Researcher: The target is a hemerythrin-like domain-containing protein from Actinomycetota: MSLVQWSDDLKTGVCGVDCQHKALIRMLSGLYSIAEKSQDREVVSEAASLLADFVVEHFQCEEKTMRDIVYPAYESHKKQHDEFACKVAEIVQHFDESGDNGSLTTSVQSYMVPWLIEHFTKTDKEMAGFIAGGPSGKAA

The starting nanobody, numbered sequentially along its chain, is: DVQLVESGGGLVQPGGSLRLSCAASESGVRLKVVAWYRQGPGEQRELVAVIFSEEHLMYADSVKGRFTISRDNAKNMVYLLMSNLRPEDTAVYYCNRSIRGPWGQGTQVTVSS

Modeller: The complexes are modelled rather than measured, and every binding outcome is a prediction drawn from them.

Researcher: What does changing the binder's Met58 to Phe do in CDR2?

Modeller: It is expected to hurt. Met58 rests against the target's Arg26, and with a rigid ring replacing that flexible chain, the binder has no reliable placement. The starting design remains our reference.

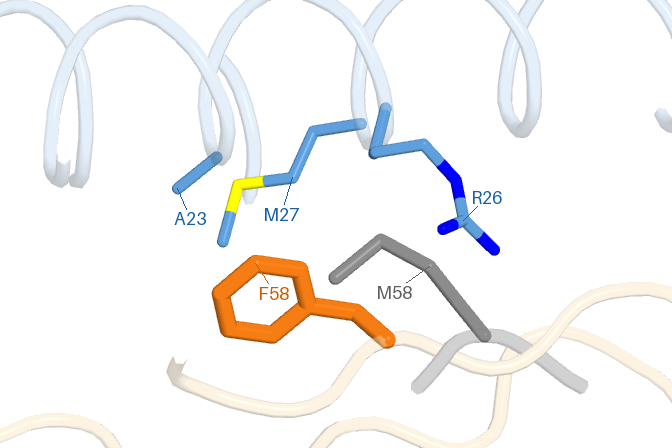
Met58 to Phe, with the old side chain gray, the new one orange, and target residues Ala23, Arg26 and Met27 blue. Dashes in these pictures mark polar contacts in a single prediction; the discussion ignores those that don't recur across predictions.

Researcher: What about Arg100 to Lys in CDR3?

Modeller: That is expected to make little difference. Arginine lies against the target's Asp53, while lysine keeps the positive charge but only grazes it. Elsewhere, binder Lys32 and Ala35 gain packing with target Asp40 and Leu50, respectively. The reference stays.

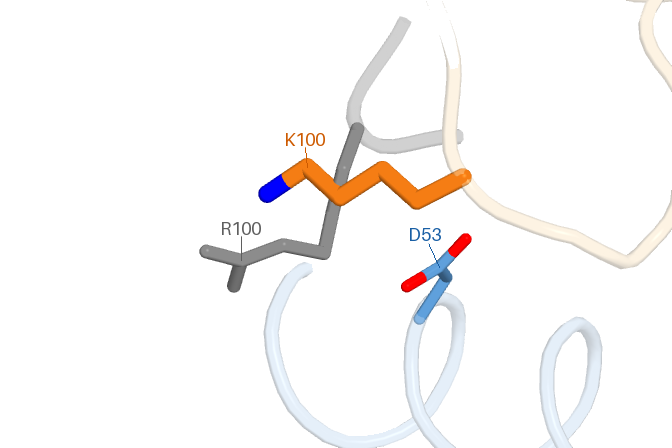
Arg100 to Lys beside target Asp53, with the old binder laid onto the new pose.

Researcher: Suppose a variant combines Val33 to Ile in CDR1, Val50 to Ile and Tyr59 to Lys in CDR2, and Arg100 to Lys.

Modeller: Together they are expected to hurt badly. In the reference, binder Val33 sits against target Val43, Glu46 and Ala47, binder Val50 meets target Leu50, and binder Tyr59 skims target Arg26. The variant's pose is too uncertain to interpret, so no single substitution can be blamed.

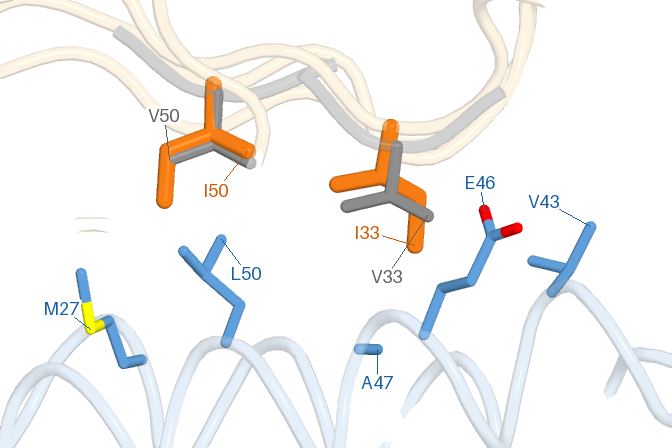
Val33 to Ile and Val50 to Ile among target Met27, Val43, Glu46, Ala47 and Leu50.

Researcher: And the binder's Arg100 to Glu?

Modeller: This is expected to hurt a great deal, and no dependable complex emerges. It puts a negative charge where arginine meets the target's Asp53, so repulsion is a plausible cause, consistent with lysine being tolerated.

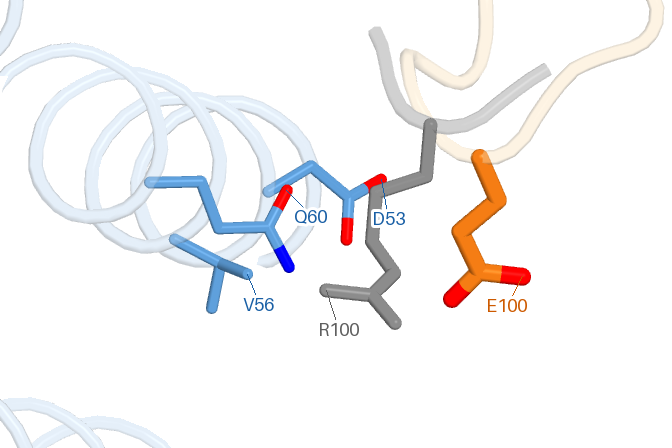
Arg100 to Glu with target Asp53, Val56 and Gln60.

Researcher: How does Val50 to Phe fare in CDR2?

Modeller: It is expected to help. Valine touches the target's Leu50, whereas the larger ring reaches its Arg26 and Met27. The binder's Phe52 also gains contact with target Met27, Gly30 and Leu50. Fuller packing against these helices probably outweighs a lost salt bridge between binder Asp61 and target Arg26. This variant becomes the reference.

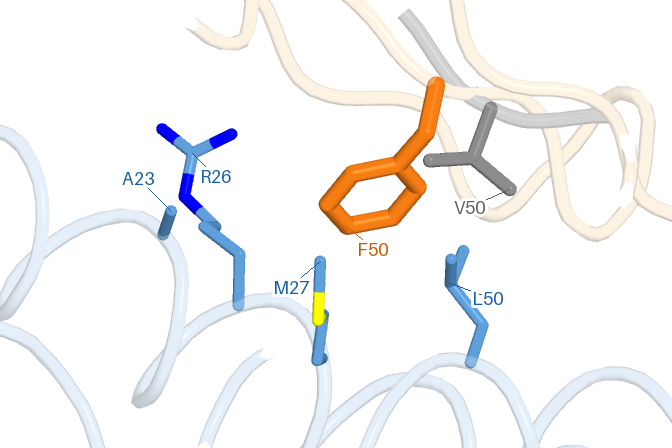
Val50 to Phe with target Ala23, Arg26, Met27 and Leu50.

Researcher: In the same loop, what about Phe52 to Tyr?

Modeller: The tyrosine is expected to help. Phenylalanine lies against target Met27, Gly30, Ala47 and Leu50. Tyrosine keeps the Gly30 and Ala47 contacts and hydrogen-bonds to the backbone of Met27, presumably through its hydroxyl, which may explain the gain. Tyr52 joins Phe50 in the reference.

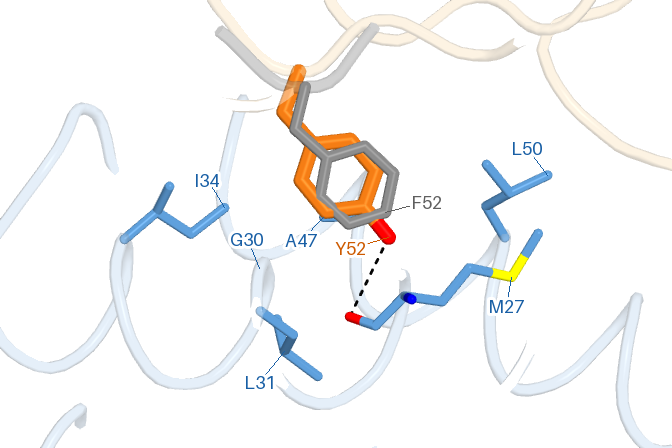
Phe52 to Tyr amid target Met27, Gly30, Ile34, Ala47 and Leu50.

Researcher: What happens with Ile99 to Tyr in CDR3?

Modeller: That one is expected to hurt. Both residues lie against target Asp53, Phe54 and Glu57, but the backbone hydrogen bond to Asp53 disappears, perhaps because the ring shifts the loop. Other contacts move too: binder Leu47 gains target Met27, for example, while binder Val33 loses target Leu50. Ile99 stays.

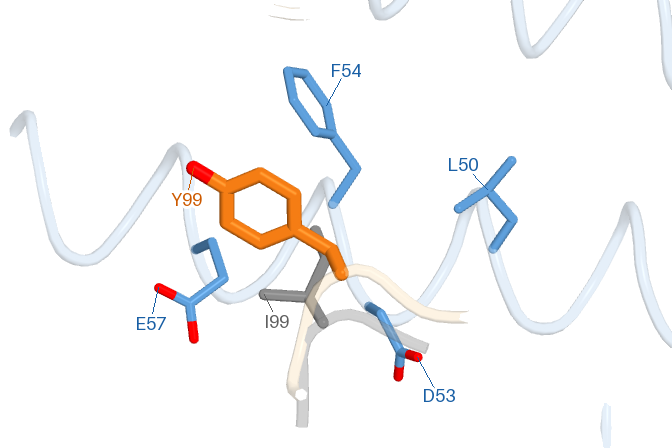
Ile99 to Tyr with target Leu50, Asp53, Phe54 and Glu57.

Researcher: And Val33 to Met in CDR1?

Modeller: It is expected to hurt severely. Valine nestles among target Val43, Glu46, Ala47 and Leu50, with its backbone hydrogen-bonded to Glu46. With methionine, the binder cannot be placed with confidence, which suggests there is little room for a longer side chain.

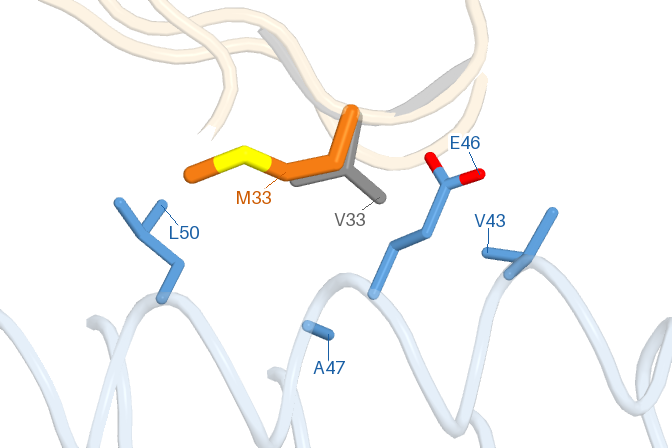
Val33 to Met, laid onto the reference pose, with target Val43, Glu46, Ala47 and Leu50.

Researcher: Take the binder's Lys32 to Asp, Phe50 to Val, Tyr52 to Phe and Met58 to Tyr together.

Modeller: The set is expected to hurt greatly, and it leaves the pose unresolved. Lys32 in CDR1 forms salt bridges with target Asp40 and Glu42, which would probably repel an aspartate. But the variant also undoes both earlier gains and replaces the methionine touching target Ala23 and Arg26, so the causes cannot be separated.

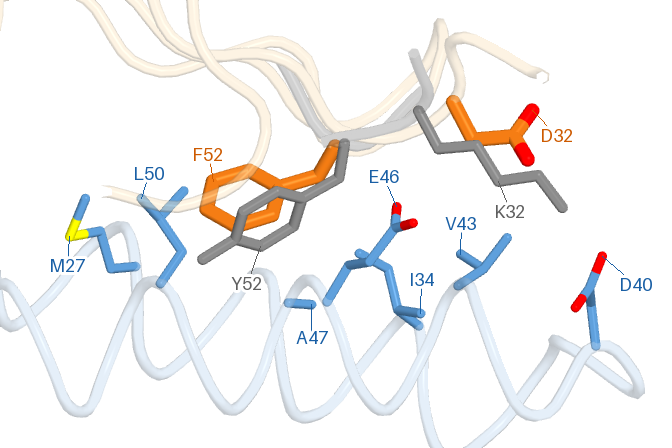
Tyr52 to Phe and Lys32 to Asp with target Met27, Ile34, Asp40, Val43 and Ala47.

Researcher: What does Arg100 to Glu do on the present reference?

Modeller: Here it is expected to hurt. The binder's arginine now forms a salt bridge with target Asp53. The glutamate variant adopts a different pose and pairs with target Lys87 instead, again suggesting that an acid is unwelcome beside Asp53. Arg100 is kept.

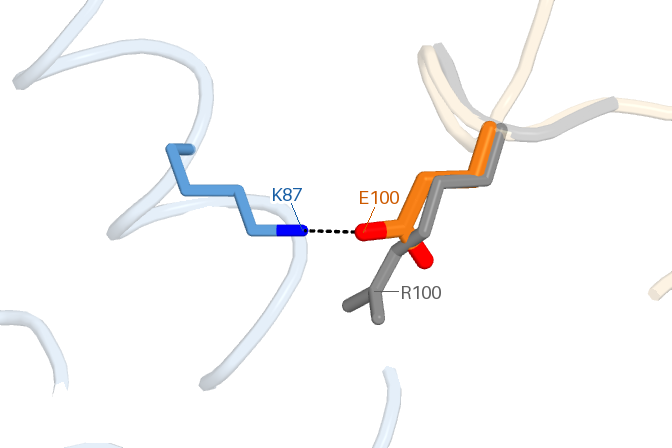
Arg100 to Glu with target Lys87, the old binder laid onto the new pose.

Researcher: How about His56 to Ala in CDR2?

Modeller: That is expected to hurt considerably. Histidine hydrogen-bonds to target Ser33 and leans on both Ser33 and Ile34, while alanine retains only Ile34. More distant contacts also go, including the salt bridge from binder Arg97 to target Glu46, so the histidine may help seat the whole binder.

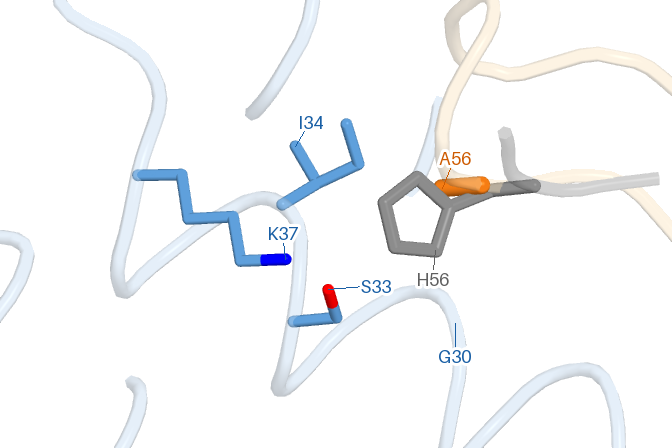
His56 to Ala with target Gly30, Ser33, Ile34 and Lys37.

Researcher: What if Leu57 to Phe in CDR2 comes with Ser98 to Leu, Ile99 to Ser and Arg100 to Val in CDR3?

Modeller: This combination is expected to hurt sharply, with no trustworthy pose. The binder's Leu57 has no steady partner, but its Ser98, Ile99 backbone and Arg100 all make polar contacts with target Asp53. Surrounding that acid with nonpolar side chains while removing isoleucine's bulk could be costly, though no effect is isolated.

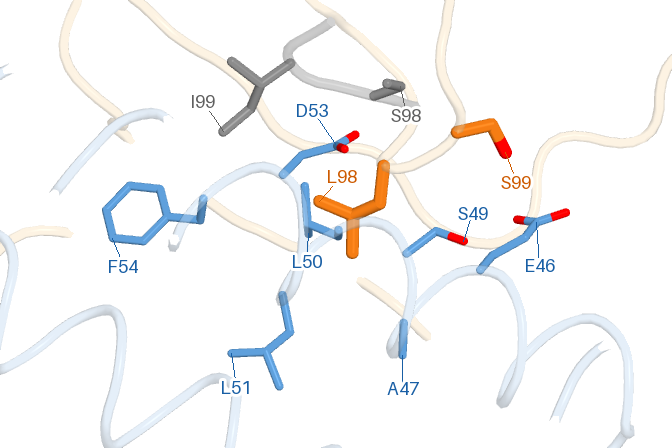
Ile99 to Ser and Ser98 to Leu, laid onto the reference pose, with target Ser49, Leu50, Asp53 and Phe54.

Researcher: What does Met58 to Phe do on the present reference?

Modeller: Now it is expected to help a great deal. Methionine touches target Ala23 and Arg26, and the ring keeps both while extending to Lys22. Binder Lys64 also no longer sits near the like charge of target Arg26, although binder Val33 loses target Leu50. The same substitution is predicted to hurt the starting design, so the changes at binder positions 50 and 52 probably let the ring fit. Phe58 is carried forward.

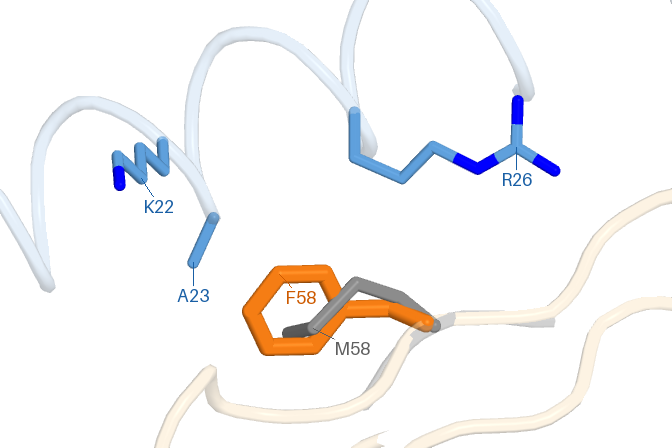
Met58 to Phe with target Lys22, Ala23 and Arg26.

Researcher: And Ser98 to Asp in CDR3?

Modeller: Aspartate is expected to hurt. Serine's hydrogen bond to target Asp53 gives way to neighbouring negative charges, which likely repel. Binder Tyr52 gains target Leu50, and binder Val33 loses target Val43. The reference is unchanged.

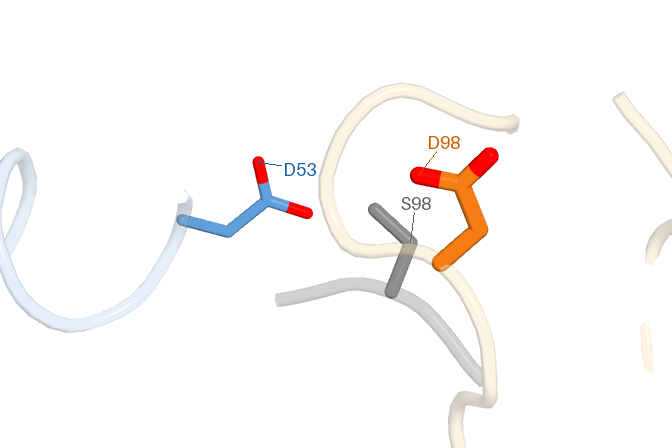
Ser98 to Asp beside target Asp53.

Researcher: Consider the binder's Tyr52 to Phe, Leu57 to Val, Ser98 to Arg and Ile99 to Leu together.

Modeller: They are expected to help, and this variant becomes the reference. Arg98 replaces serine's hydrogen bond with a salt bridge to target Asp53 and also touches target Ser49. Leu99 keeps isoleucine's packing and restores a backbone hydrogen bond to Asp53 that the outgoing reference lacks. Val57, like the leucine in that reference, bonds through its backbone to target Arg26. Tyr52 by now shows no hydrogen bond to target Met27, so its hydroxyl may be dispensable. Some packing is lost, including that of binder Phe50 with target Leu50. The new charge pair is a plausible contributor, but the credit belongs to the set.

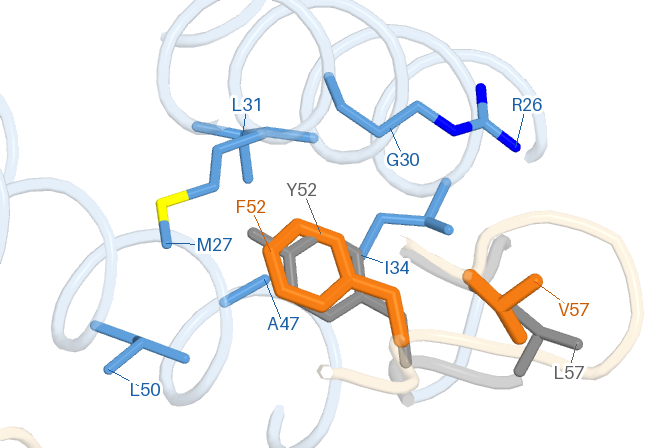
Tyr52 to Phe and Leu57 to Val with target Arg26, Met27, Gly30, Ile34 and Ala47.

Researcher: What about Val33 to Leu in CDR1, with Glu55 to Trp, His56 to Leu and Phe58 to Gln in CDR2?

Modeller: These are expected to hurt heavily, and no convincing complex results. They remove the charge that pairs binder Glu55 with target Lys37, the histidine bonded to target Ser33, and the ring against target Lys22, Ala23 and Arg26. They also enlarge binder position 33. Any of these could contribute.

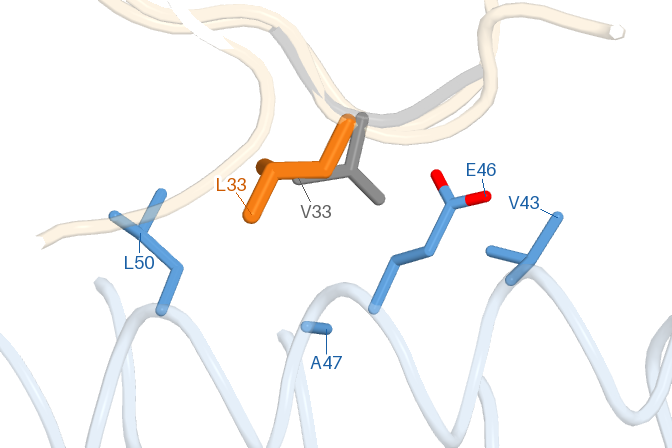
Val33 to Leu, laid onto the reference pose, with target Val43, Glu46, Ala47 and Leu50.

Researcher: Which design comes out best overall?

Modeller: The one carrying Val50 to Phe, Leu57 to Val, Met58 to Phe, Ser98 to Arg and Ile99 to Leu. Its interface is confidently modelled, and it is predicted to bind far better than the starting design.

Its sequence is: DVQLVESGGGLVQPGGSLRLSCAASESGVRLKVVAWYRQGPGEQRELVAFIFSEEHVFYADSVKGRFTISRDNAKNMVYLLMSNLRPEDTAVYYCNRRLRGPWGQGTQVTVSS

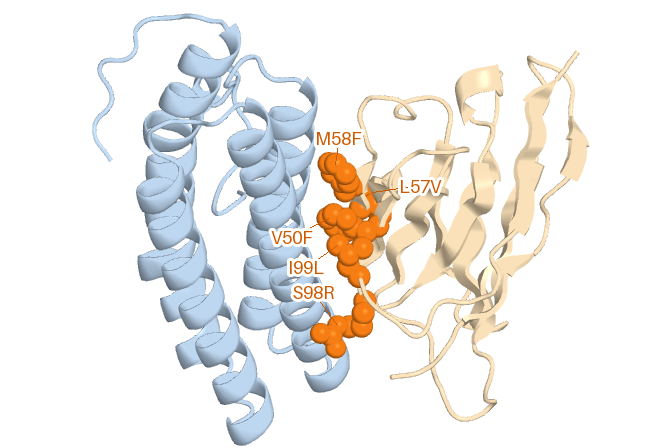
The whole final complex, with the target pale blue, the binder pale orange and the side chains that differ from the start as orange spheres.

Researcher: So what does this target want from a binder?

Modeller: The predictions favor aromatic side chains at binder positions 50, 52 and 58, against the target helix running through Lys22, Arg26, Met27 and Gly30. Either Phe or Tyr can serve at 52, while Phe58 helps only after its neighbours have changed. They also favor keeping binder His56 against target Ser33 and a compact valine at binder position 33. The best design pairs binder Lys32 with target Asp40 and Glu42, binder Glu55 with target Lys37, and binder Arg97 with target Glu46, though none of these is tested alone.

In CDR3, they favor positive or hydrogen-bonding side chains near target Asp53, and Leu or Ile at binder position 99 against target Phe54. On the binder, they argue against acids at 98 or 100, tyrosine at 99, a longer side chain at 33, and trimming His56 to alanine.